The target is a blue-light photoreceptor.

Target sequence: MINAKLMQMIVNASNDGIVVAEREGKDKPLIYVNPAFERLTGYTLDEILYQDCRFLQSGDRDQPALMAIREALEDGGACREILRNYRKDGSHFWNELSLSTVYNEADKQTYFVGVQKDVTLQVKAQQRVTQLESELAGVKAELAALKATSGSNKI

Starting binder sequence: SRPLTPEEQRELERVRAEGIRLLEEAPMEDEEERRRLIRAFKSAPLRNARMGLRRLRRLARAAAQ

Predicted structure:
Amino acid sequence: MINAKLMQMIVNASNDGIVVAEREGKDKPLIYVNPAFERLTGYTLDEILYQDCRFLQSGDRDQPALMAIREALEDGGACREILRNYRKDGSHFWNELSLSTVYNEADKQTYFVGVQKDVTLQVKAQQRVTQLESELAGVKAELAALKATSGSNKI
Amino acid sequence: SRPLTPEEQRELERVRAEGIRLLEEAPMEDEEERRRLIRAFKSAPLRNARMGLRRLRRLARAAAQ
């Protein structure tokens, strides 16, 4: 059996950011963050306790992922989305956010659990692969056109 | 960040004092967690402190039942 002390140790040992927010009307104040979240974002617990996690978006509110996140939170469901978040120093990272909703029978309150994985390297690597594939396709098309022109010039 | 008005400063002081009092009275076995939460209240901006106080009051009412 995992007791509450061991569970907290497990959460604090994670290299992914873990946060808990409570549903407070339309607000979702943070009531817990683990050390990995502090390292990932550059914010300390003292700075962000009871704030809504939307502060990580730093006004970048037009991302497609935000619609899916809002829908999941309204429906009491779950989602996994990649979005751009901003650290305290203003730099950005790509956050693979896994959200789930938990109802606690003991206090009759709804909580939101968020797991944040920094996928910046993965996103940048995929962007570079896509760029190289596009460049290769362009070179192949140019080569094919040159070969066709050379073949048609036979007499 | 902008400075608080005198009224806002007085409210911040009241909110912090009540939140810390509720944390000191809370049935909590982990004293390091209690101390961490008290430190968070002492440094929280007014908006954060307001939200935290609402939660602590709710928890205190639930514990009294």
């Amino acid at each position: 059996m995992i007791n509450a002390k061991l569970m907290q140790m497990i959460v604090n040992a994670s290299n992914d950011g873990i946060v808990v927010a409570e549903r407070e009307g339309k607000d979702k104040p943070l009531i817990y963050v683990n050390p990995a979240f502090e390292r990932l974002t550059g914010y300390t617990l003292d700075e962000i306790l009871y704030q809504d996690c939307r502060f990580l978006q730093s006004g970048d509110r037009d991302q497609p992922a935000l619609m899916a996140i809002r829908e999941a939170l309204e429906d009491g469901g779950a989602c996994r989305e990649i979005l751009r978040n901003y650290r305290k120093d203003g730099s950005h990272f790509w956050n693979e956010l896994s959200l789930s909703t938990v109802y606690n029978e003991a206090d009759k309150q709804t909580y939101f659990v968020g797991v944040q994985k920094d996928v910046t390297l993965q996103v940048k690597a995929q962007q570079r692969v896509t760029q190289l594939e596009s460049e290769l396709a362009g070179v192949k098309a140019e080569l094919a056109a040159l070969k066709a022109t050379s073949g048609s010039n036979k007499i | 960040s902008r400075p608080l008005t005198p009224e806002e400063q007085r409210e911040l002081e009241r909110v912090r004092a009540e939140g810390i009092r509720l944390l000191e009275e809370a049935p909590m076995e982990d004293e390091e967690e209690r101390r961490r939460l008290i430190r968070a209240f002492k440094s929280a901006p007014l908006r954060n402190a307001r939200m935290g106080l609402r939660r602590l009051r709710r928890l205190a009412r639930a514990a009294a039942q």

All structures and binding effects described here are computed estimates that have not been tested by experiment.

The first mutant changed the binder's M to R at position 51 and A to Q at position 64, both in helix 3, with no appreciable effect on predicted binding. M51 had rested against target D27, P29 and Y50. The arginine formed salt bridges with target E24 and D27 and hydrogen-bonded to the backbone of Y50, while position 64 stayed off the interface. Why these complementary charges brought no gain was unclear. The starting design remained the template, the best design so far and the basis for the next mutant.

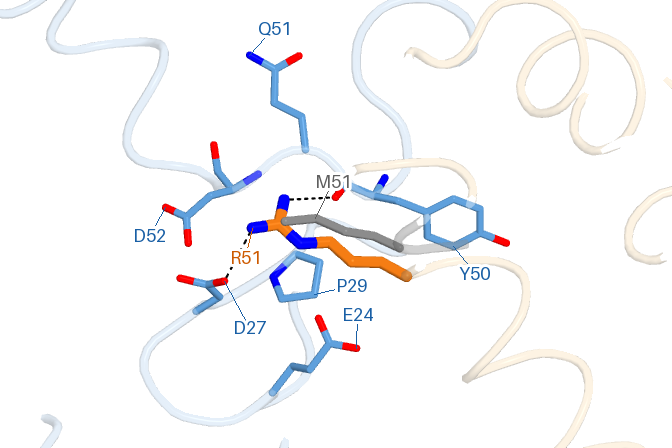
M to R at position 51 near target E24, D27, P29 and Y50, with the old side chain in gray, the new one in orange and target residues in blue. Dashes in these pictures mark polar contacts in a single prediction; the text counts only contacts that most of the models share.

Changing E to H at position 33 in helix 2 and R to K at position 54 in helix 3 also left the expected affinity about the same. The histidine only grazed target Q8 and Y32. The lysine preserved the salt bridge to target E24, suggesting that either positive side chain could serve there. Neither mutation was kept.

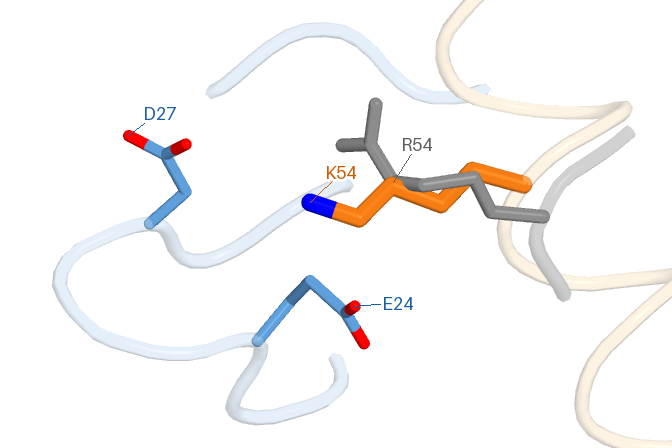
R to K at position 54, with target E24 and D27.

A mutant with F to A at position 41 in helix 2 and R to N at position 58 in helix 3 was predicted to impair binding. F41 had lain against target Y50, and R58 had formed salt bridges with target E22 and E24. The mutant could not be placed reliably on the target, so its contacts were unknown. Losing the aromatic ring, the charge or both could have been responsible.

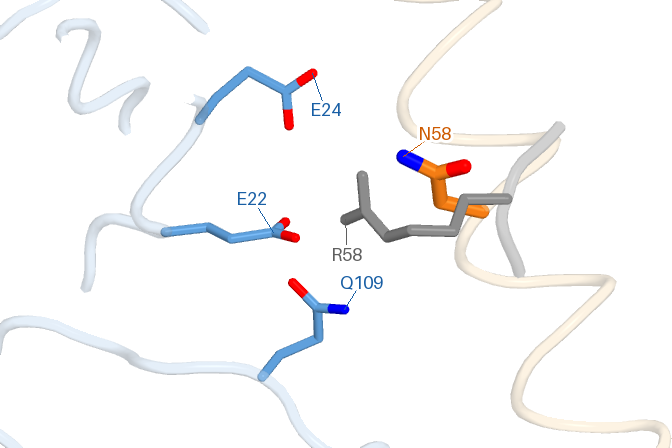
R to N at position 58, laid onto the earlier design's pose, with target E22, E24 and Q109.

Replacing A with Y at position 40 in helix 2 and G with I at position 52 in helix 3 was expected to reduce affinity. A40 had sat against target D46 and L49, and G52 at the edge of target Y50. No dependable binding arrangement emerged. Both mutations added bulk close to the target, so crowding was a plausible cause.

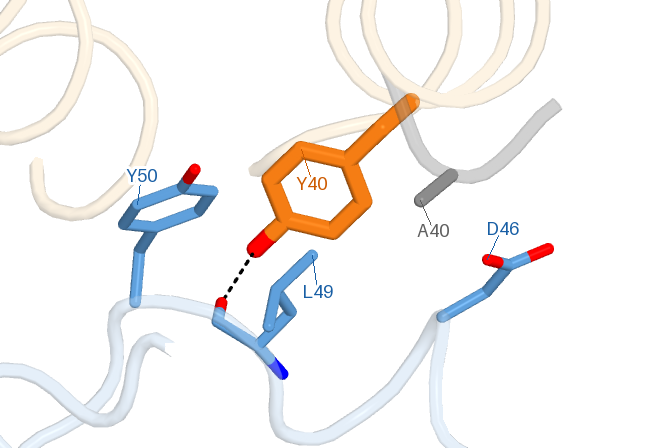
A to Y at position 40, with target D46, L49 and Y50.

With R to L at position 36 in helix 2 and R to V at position 58, predicted binding was impaired. R36 had paired with target E38 and leaned on L45, while R58 had engaged target E22 and E24. Hydrocarbon side chains cannot form such salt bridges, which may explain why the modeled complex became uncertain. The template was unchanged.

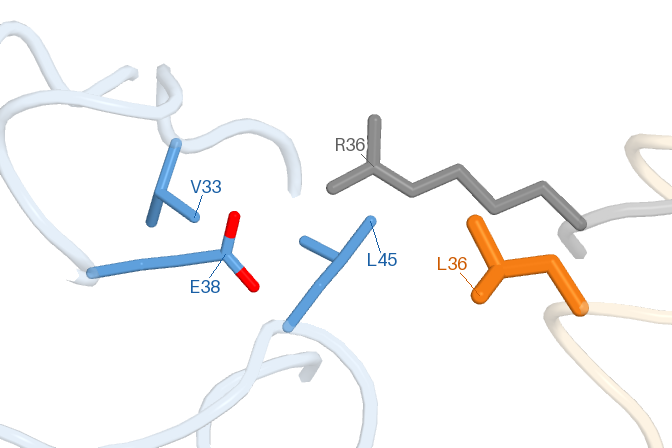
R to L at position 36, with target V33, E38 and L45.

Next came A to S at position 44, in the loop between helices 2 and 3, and N to K at position 48 in helix 3, which together were expected to reduce affinity. A44 had made no lasting contact, but N48 had hydrogen-bonded to the backbone of target L49 and touched Y50 and Q51. Lysine may have been a poor substitute for that amide, though the mutant's placement was too uncertain to tell.

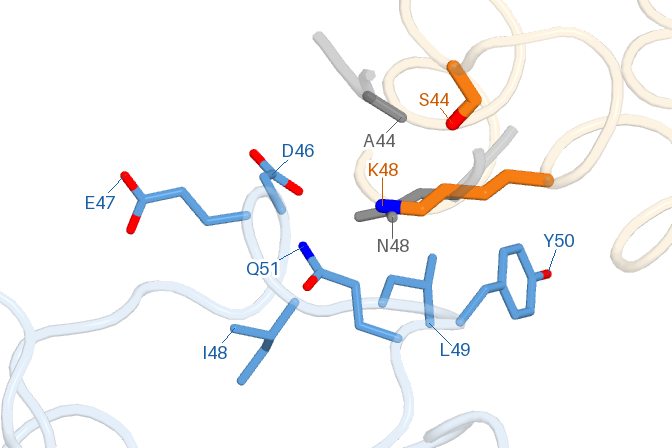
N to K at position 48 and A to S at position 44, with target residues D46 through Q51.

The combination of E to R at position 33 and G to S at position 52 was predicted to impair binding and gave no trustworthy model of the complex. The original residues had only brushed target Q8 and Y50, respectively, so lost contacts explained little. Position 52 might have had no room for a side chain, but the charge reversal at 33 could also have mattered.

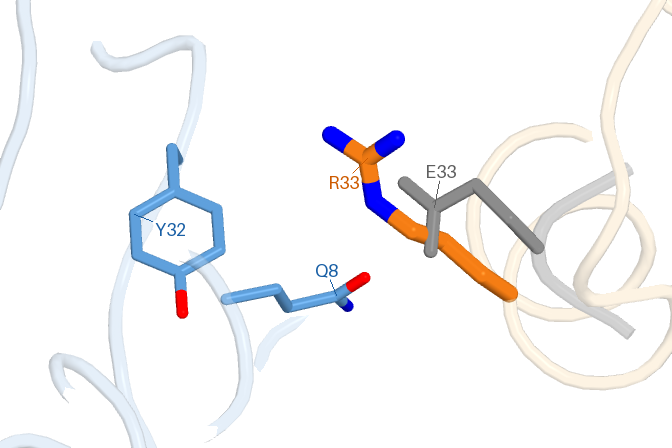
E to R at position 33, with target Q8 and Y32.

Expected affinity hardly moved when A to F at position 40 was paired with M to R at position 51. R51 again bridged to target E24 and D27. F40 lay against target L49 and Y50, but the binder's F41 lost its own contact with Y50, and R36 lost its salt bridge to target E38. Gains and losses may have canceled, and the mutant was set aside. Since phenylalanine was tolerated here, bulk at position 40 alone was unlikely to explain the earlier tyrosine mutant.

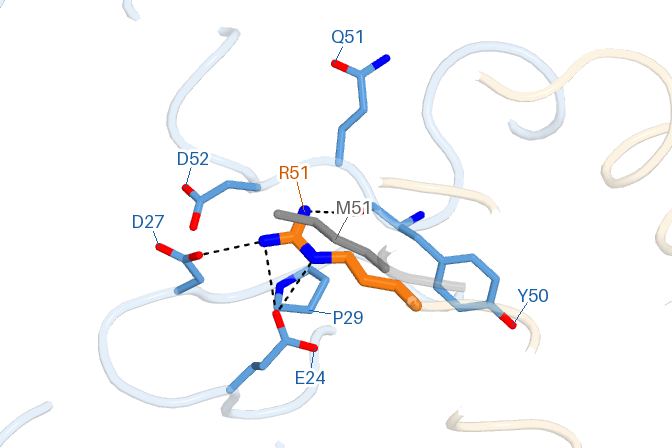
M to R at position 51, with target E24, D27, P29 and Y50.

Joining A to L at position 44 with M to R at position 51 was predicted to improve binding. The leucine reached from the loop to target D46 and Y50, which alanine had not steadily touched. R51 repeated its salt bridges to target E24 and D27 and its hydrogen bond to the Y50 backbone, and helix 2 gained contacts with target V33, L45 and D46. Because R51 had appeared in two neutral mutants, the benefit probably came from the leucine or from the pair acting together. This mutant became the template.

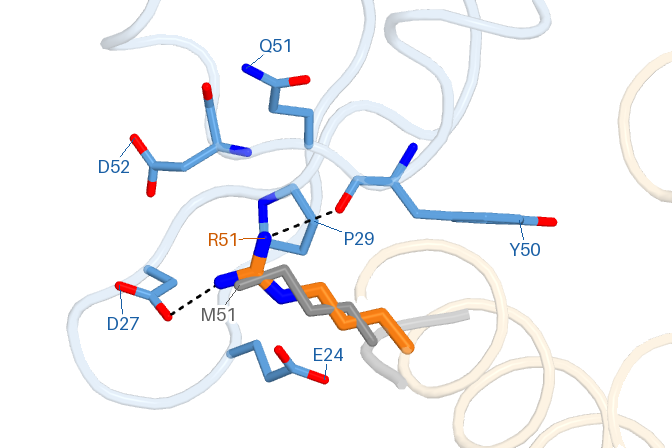
M to R at position 51, beside target E24, D27, P29 and Y50.

On the new template, R to A at position 10 in helix 1 and G to A at position 52 were expected to reduce affinity. Position 10 lay away from the interface. A52 pressed against target Y50, while the binder's F41 lost Y50 and L44 lost target D46. Even a methyl group may have disturbed the fit around that tyrosine. This agreed with the isoleucine and serine mutants at 52, although each had carried a second mutation.

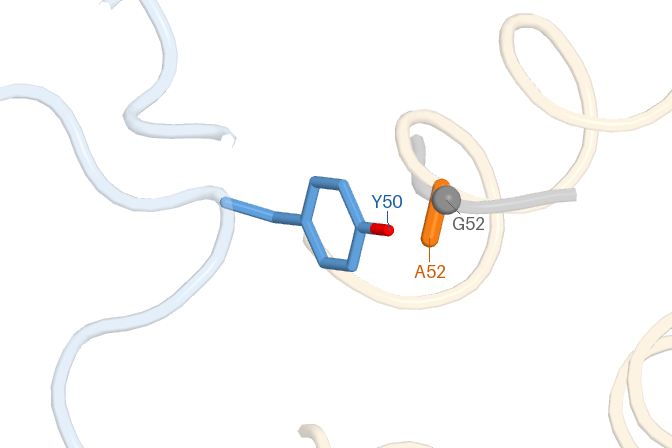
G to A at position 52, with target Y50.

Predicted binding improved with E to W at position 33 and R to Y at position 55 in helix 3. The tryptophan gave up a hydrogen bond to target Q8 that glutamate had made in this template, but spread across Q8, Y32 and L45. The tyrosine surrendered a salt bridge to target E22 while staying against E22 and I31. Contacts also appeared from binder E29 to the target K5 backbone, R58 to target Q109 and A62 to target D107. Broad aromatic surfaces seemed to suit these partly hydrophobic sites, though their contributions could not be separated. Both mutations were carried forward.

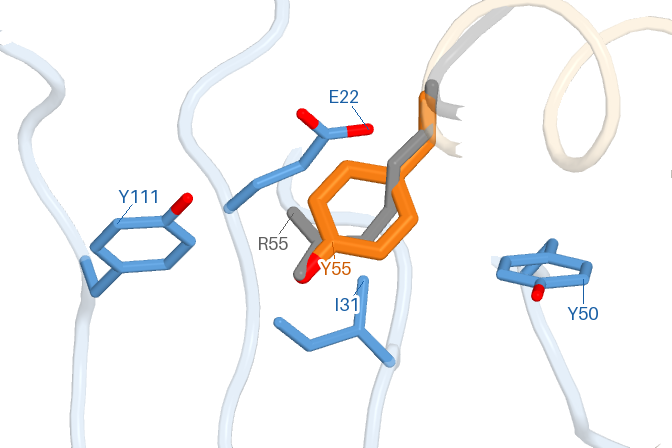
R to Y at position 55, with target E22, I31, Y50 and Y111.

Exchanging S for N at position 43 in helix 2 and L for V at position 59 in helix 3 was expected to enhance affinity. The asparagine touched target D46 as the serine had, and the valine withdrew from leucine's faint contacts with target D107 and Y111. These contacts did not account for the gain. The mutant became the template.

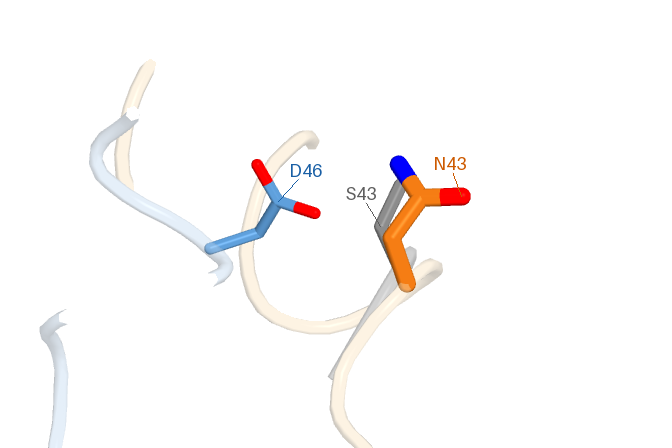
S to N at position 43, with target D46.

A mutant bearing L to K at position 37 in helix 2 and L to I at position 56 in helix 3 was predicted to impair binding severely. L37 had nestled against target L49, whereas the lysine only skimmed L45 and L49. Binder E29, D30 and N43 also lost their contacts with target K5, Q8 and D46, respectively. Position 56 remained marginal to target Y50, so a charge beside the target's leucines was the likelier cause, although a β-branched isoleucine could also have strained the helix.

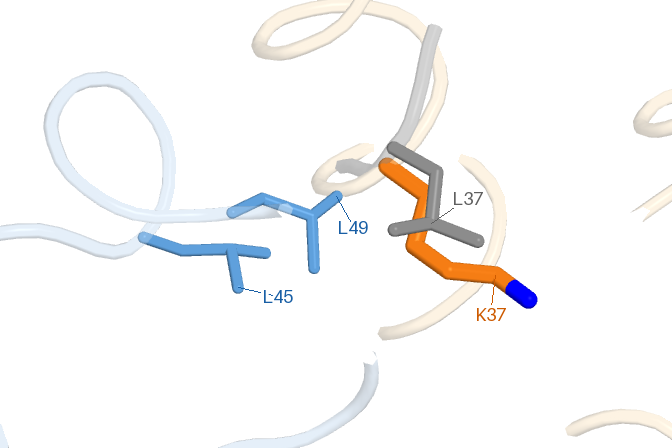
L to K at position 37, with target L45 and L49.

Mutating N to R at position 48 and R to K at position 58 was expected to enhance affinity. Where N48 had touched target Y50, the arginine hydrogen-bonded to the backbone of target D46, E47 and L49. Its long, forked side chain is well suited to reaching several carbonyl oxygens at once. K58 kept the salt bridge to target E22 and the contact with Q109, and added a hydrogen bond to the R23 backbone. Binder Y55 also gained a hydrogen bond to target Y111. Either mutation could have helped, and both entered the template.

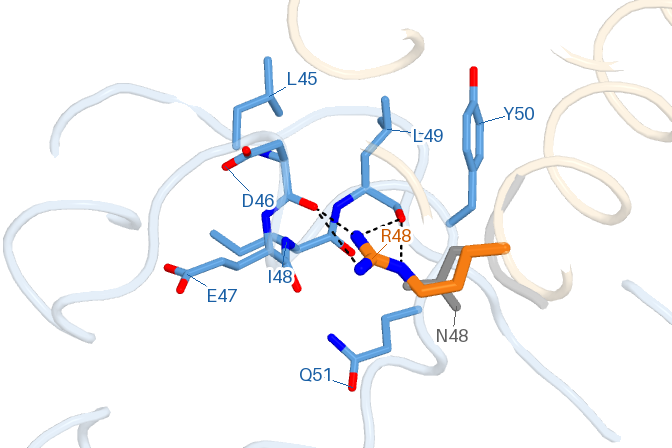
N to R at position 48, with target residues L45 through Q51.

Predicted binding was impaired by R to I at position 48 together with L to V at position 56. The isoleucine lay against target Y50 and Q51, but its side chain could not donate hydrogen bonds, and those to the target backbone disappeared. Binder K58 also lost its bond to target R23. V56 was still only on the fringe of target Y50, which pointed to position 48 as the more probable source of the decline.

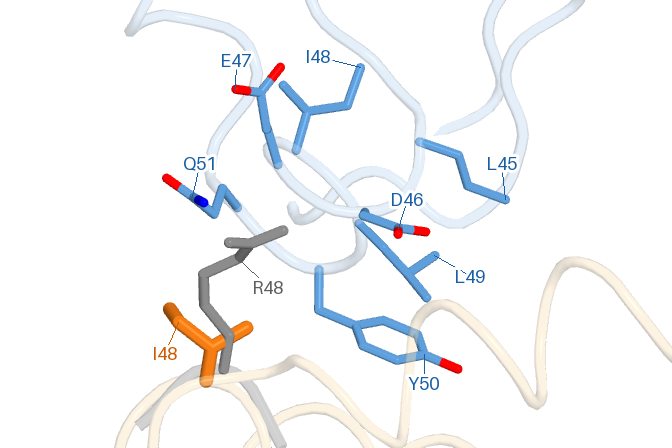
R to I at position 48, with target residues L45 through Q51.

The more conservative pair of W to Y at position 33 and R to K at position 48 was expected to reduce affinity. The smaller ring held on to target Y32 but no longer reached L45, and binder L37 lost target L49. The lysine hydrogen-bonded to the backbone of target E47 but not D46 or L49. Keeping an aromatic ring and a positive charge was evidently insufficient, perhaps because reach and shape mattered at one or both sites.

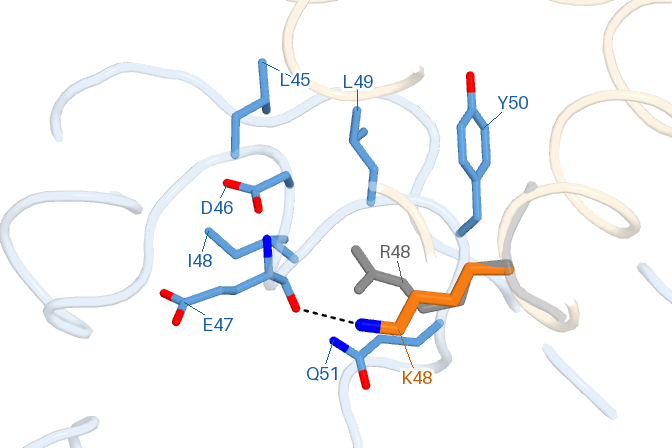
R to K at position 48, with target residues L45 through Q51.

Introducing L to Y at position 37 and F to L at position 41 was predicted to impair binding. Y37 touched target Y32, L45 and L49 and hydrogen-bonded to the V33 backbone, but binder W33 lost L45, and L41 made only glancing contact with target Y50. The tyrosine may have competed with W33 for space, or the loss of the ring at 41 may have outweighed the new contacts.

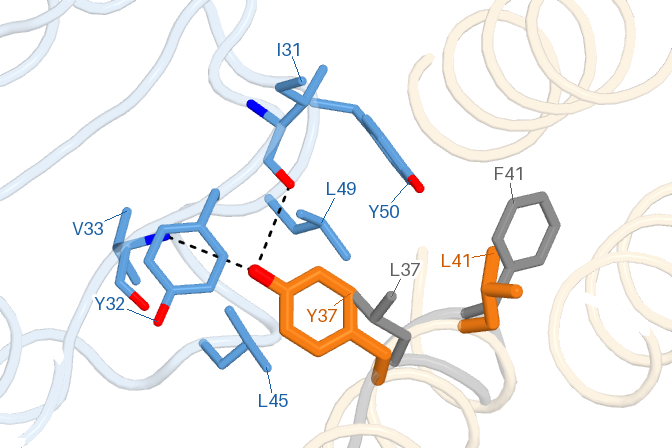
L to Y at position 37 and F to L at position 41, with target Y32, V33, L45, L49 and Y50.

Little change in affinity was expected from L to V at position 37 and Y to F at position 55. The valine touched target L45, L49 and Y50 only lightly, suggesting that a smaller nonpolar residue was tolerable where a charged one may not have been. F55 retained the contacts with target E22, I31 and Y111 without the hydrogen bond to Y111, so the hydroxyl appeared dispensable. The template stayed as it was.

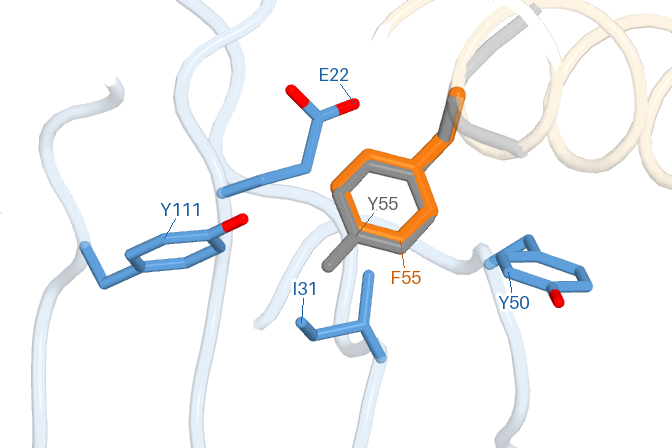
Y to F at position 55, with target E22, I31, Y50 and Y111.

Changing E to S at position 29, in the loop before helix 2, and Y to T at position 55 was expected to reduce affinity sharply. The serine lost the hydrogen bond to the target K5 backbone. The threonine hydrogen-bonded to target E22 but fell short of I31 and Y111, and binder K58 lost its bond to target R23. The K5 bond had also vanished in the preceding, neutral mutant, so the missing ring at 55 was the more likely cause.

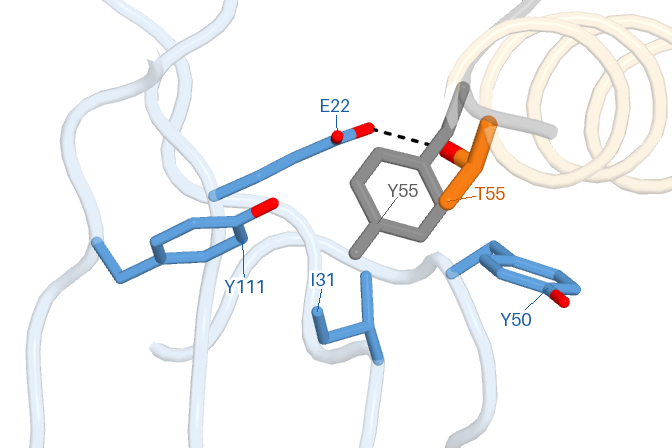
Y to T at position 55, with target E22, I31, Y50 and Y111.

The best design was therefore the template carrying W33, N43, L44, R48, R51, Y55, K58 and V59. It had a confidently modeled interface and was predicted to bind far better than the starting design.

Final binder sequence: SRPLTPEEQRELERVRAEGIRLLEEAPMEDEEWRRRLIRAFKNLPLRRARRGLRYLRKVARAAAQ

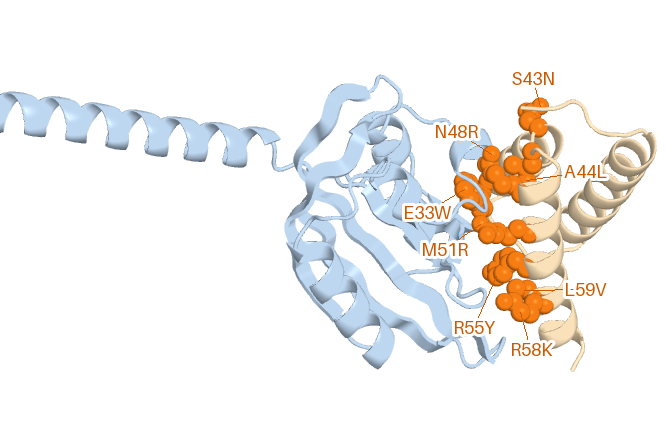
The final complex, with the target in pale blue, the binder in pale orange and side chains that differ from the start as orange spheres.

For this target, the predictions favored positive charges on helix 3 facing the acidic patch of target E22, E24 and D27, with arginine at binder position 51, arginine or lysine at 54, and lysine at 58. They also favored arginine at 48 to hydrogen-bond with the backbone of target D46, E47 and L49, and retained arginine at 36 opposite target E38. The nonpolar part of the interface was best served by tryptophan at 33 against target Y32 and L45, leucine or valine at 37 near target L49, and phenylalanine at 41 with leucine at 44 against target Y50. Tyrosine or phenylalanine suited position 55, over target I31 and Y111.

The predictions argued against replacing glycine at 52, placing a charge or tyrosine at 37, shrinking the rings at 33, 41 or 55, removing the charge at 36 or 58, and using lysine or isoleucine at 48. Since every mutant carried two mutations, these preferences remained inferences, firmest where several mutants agreed.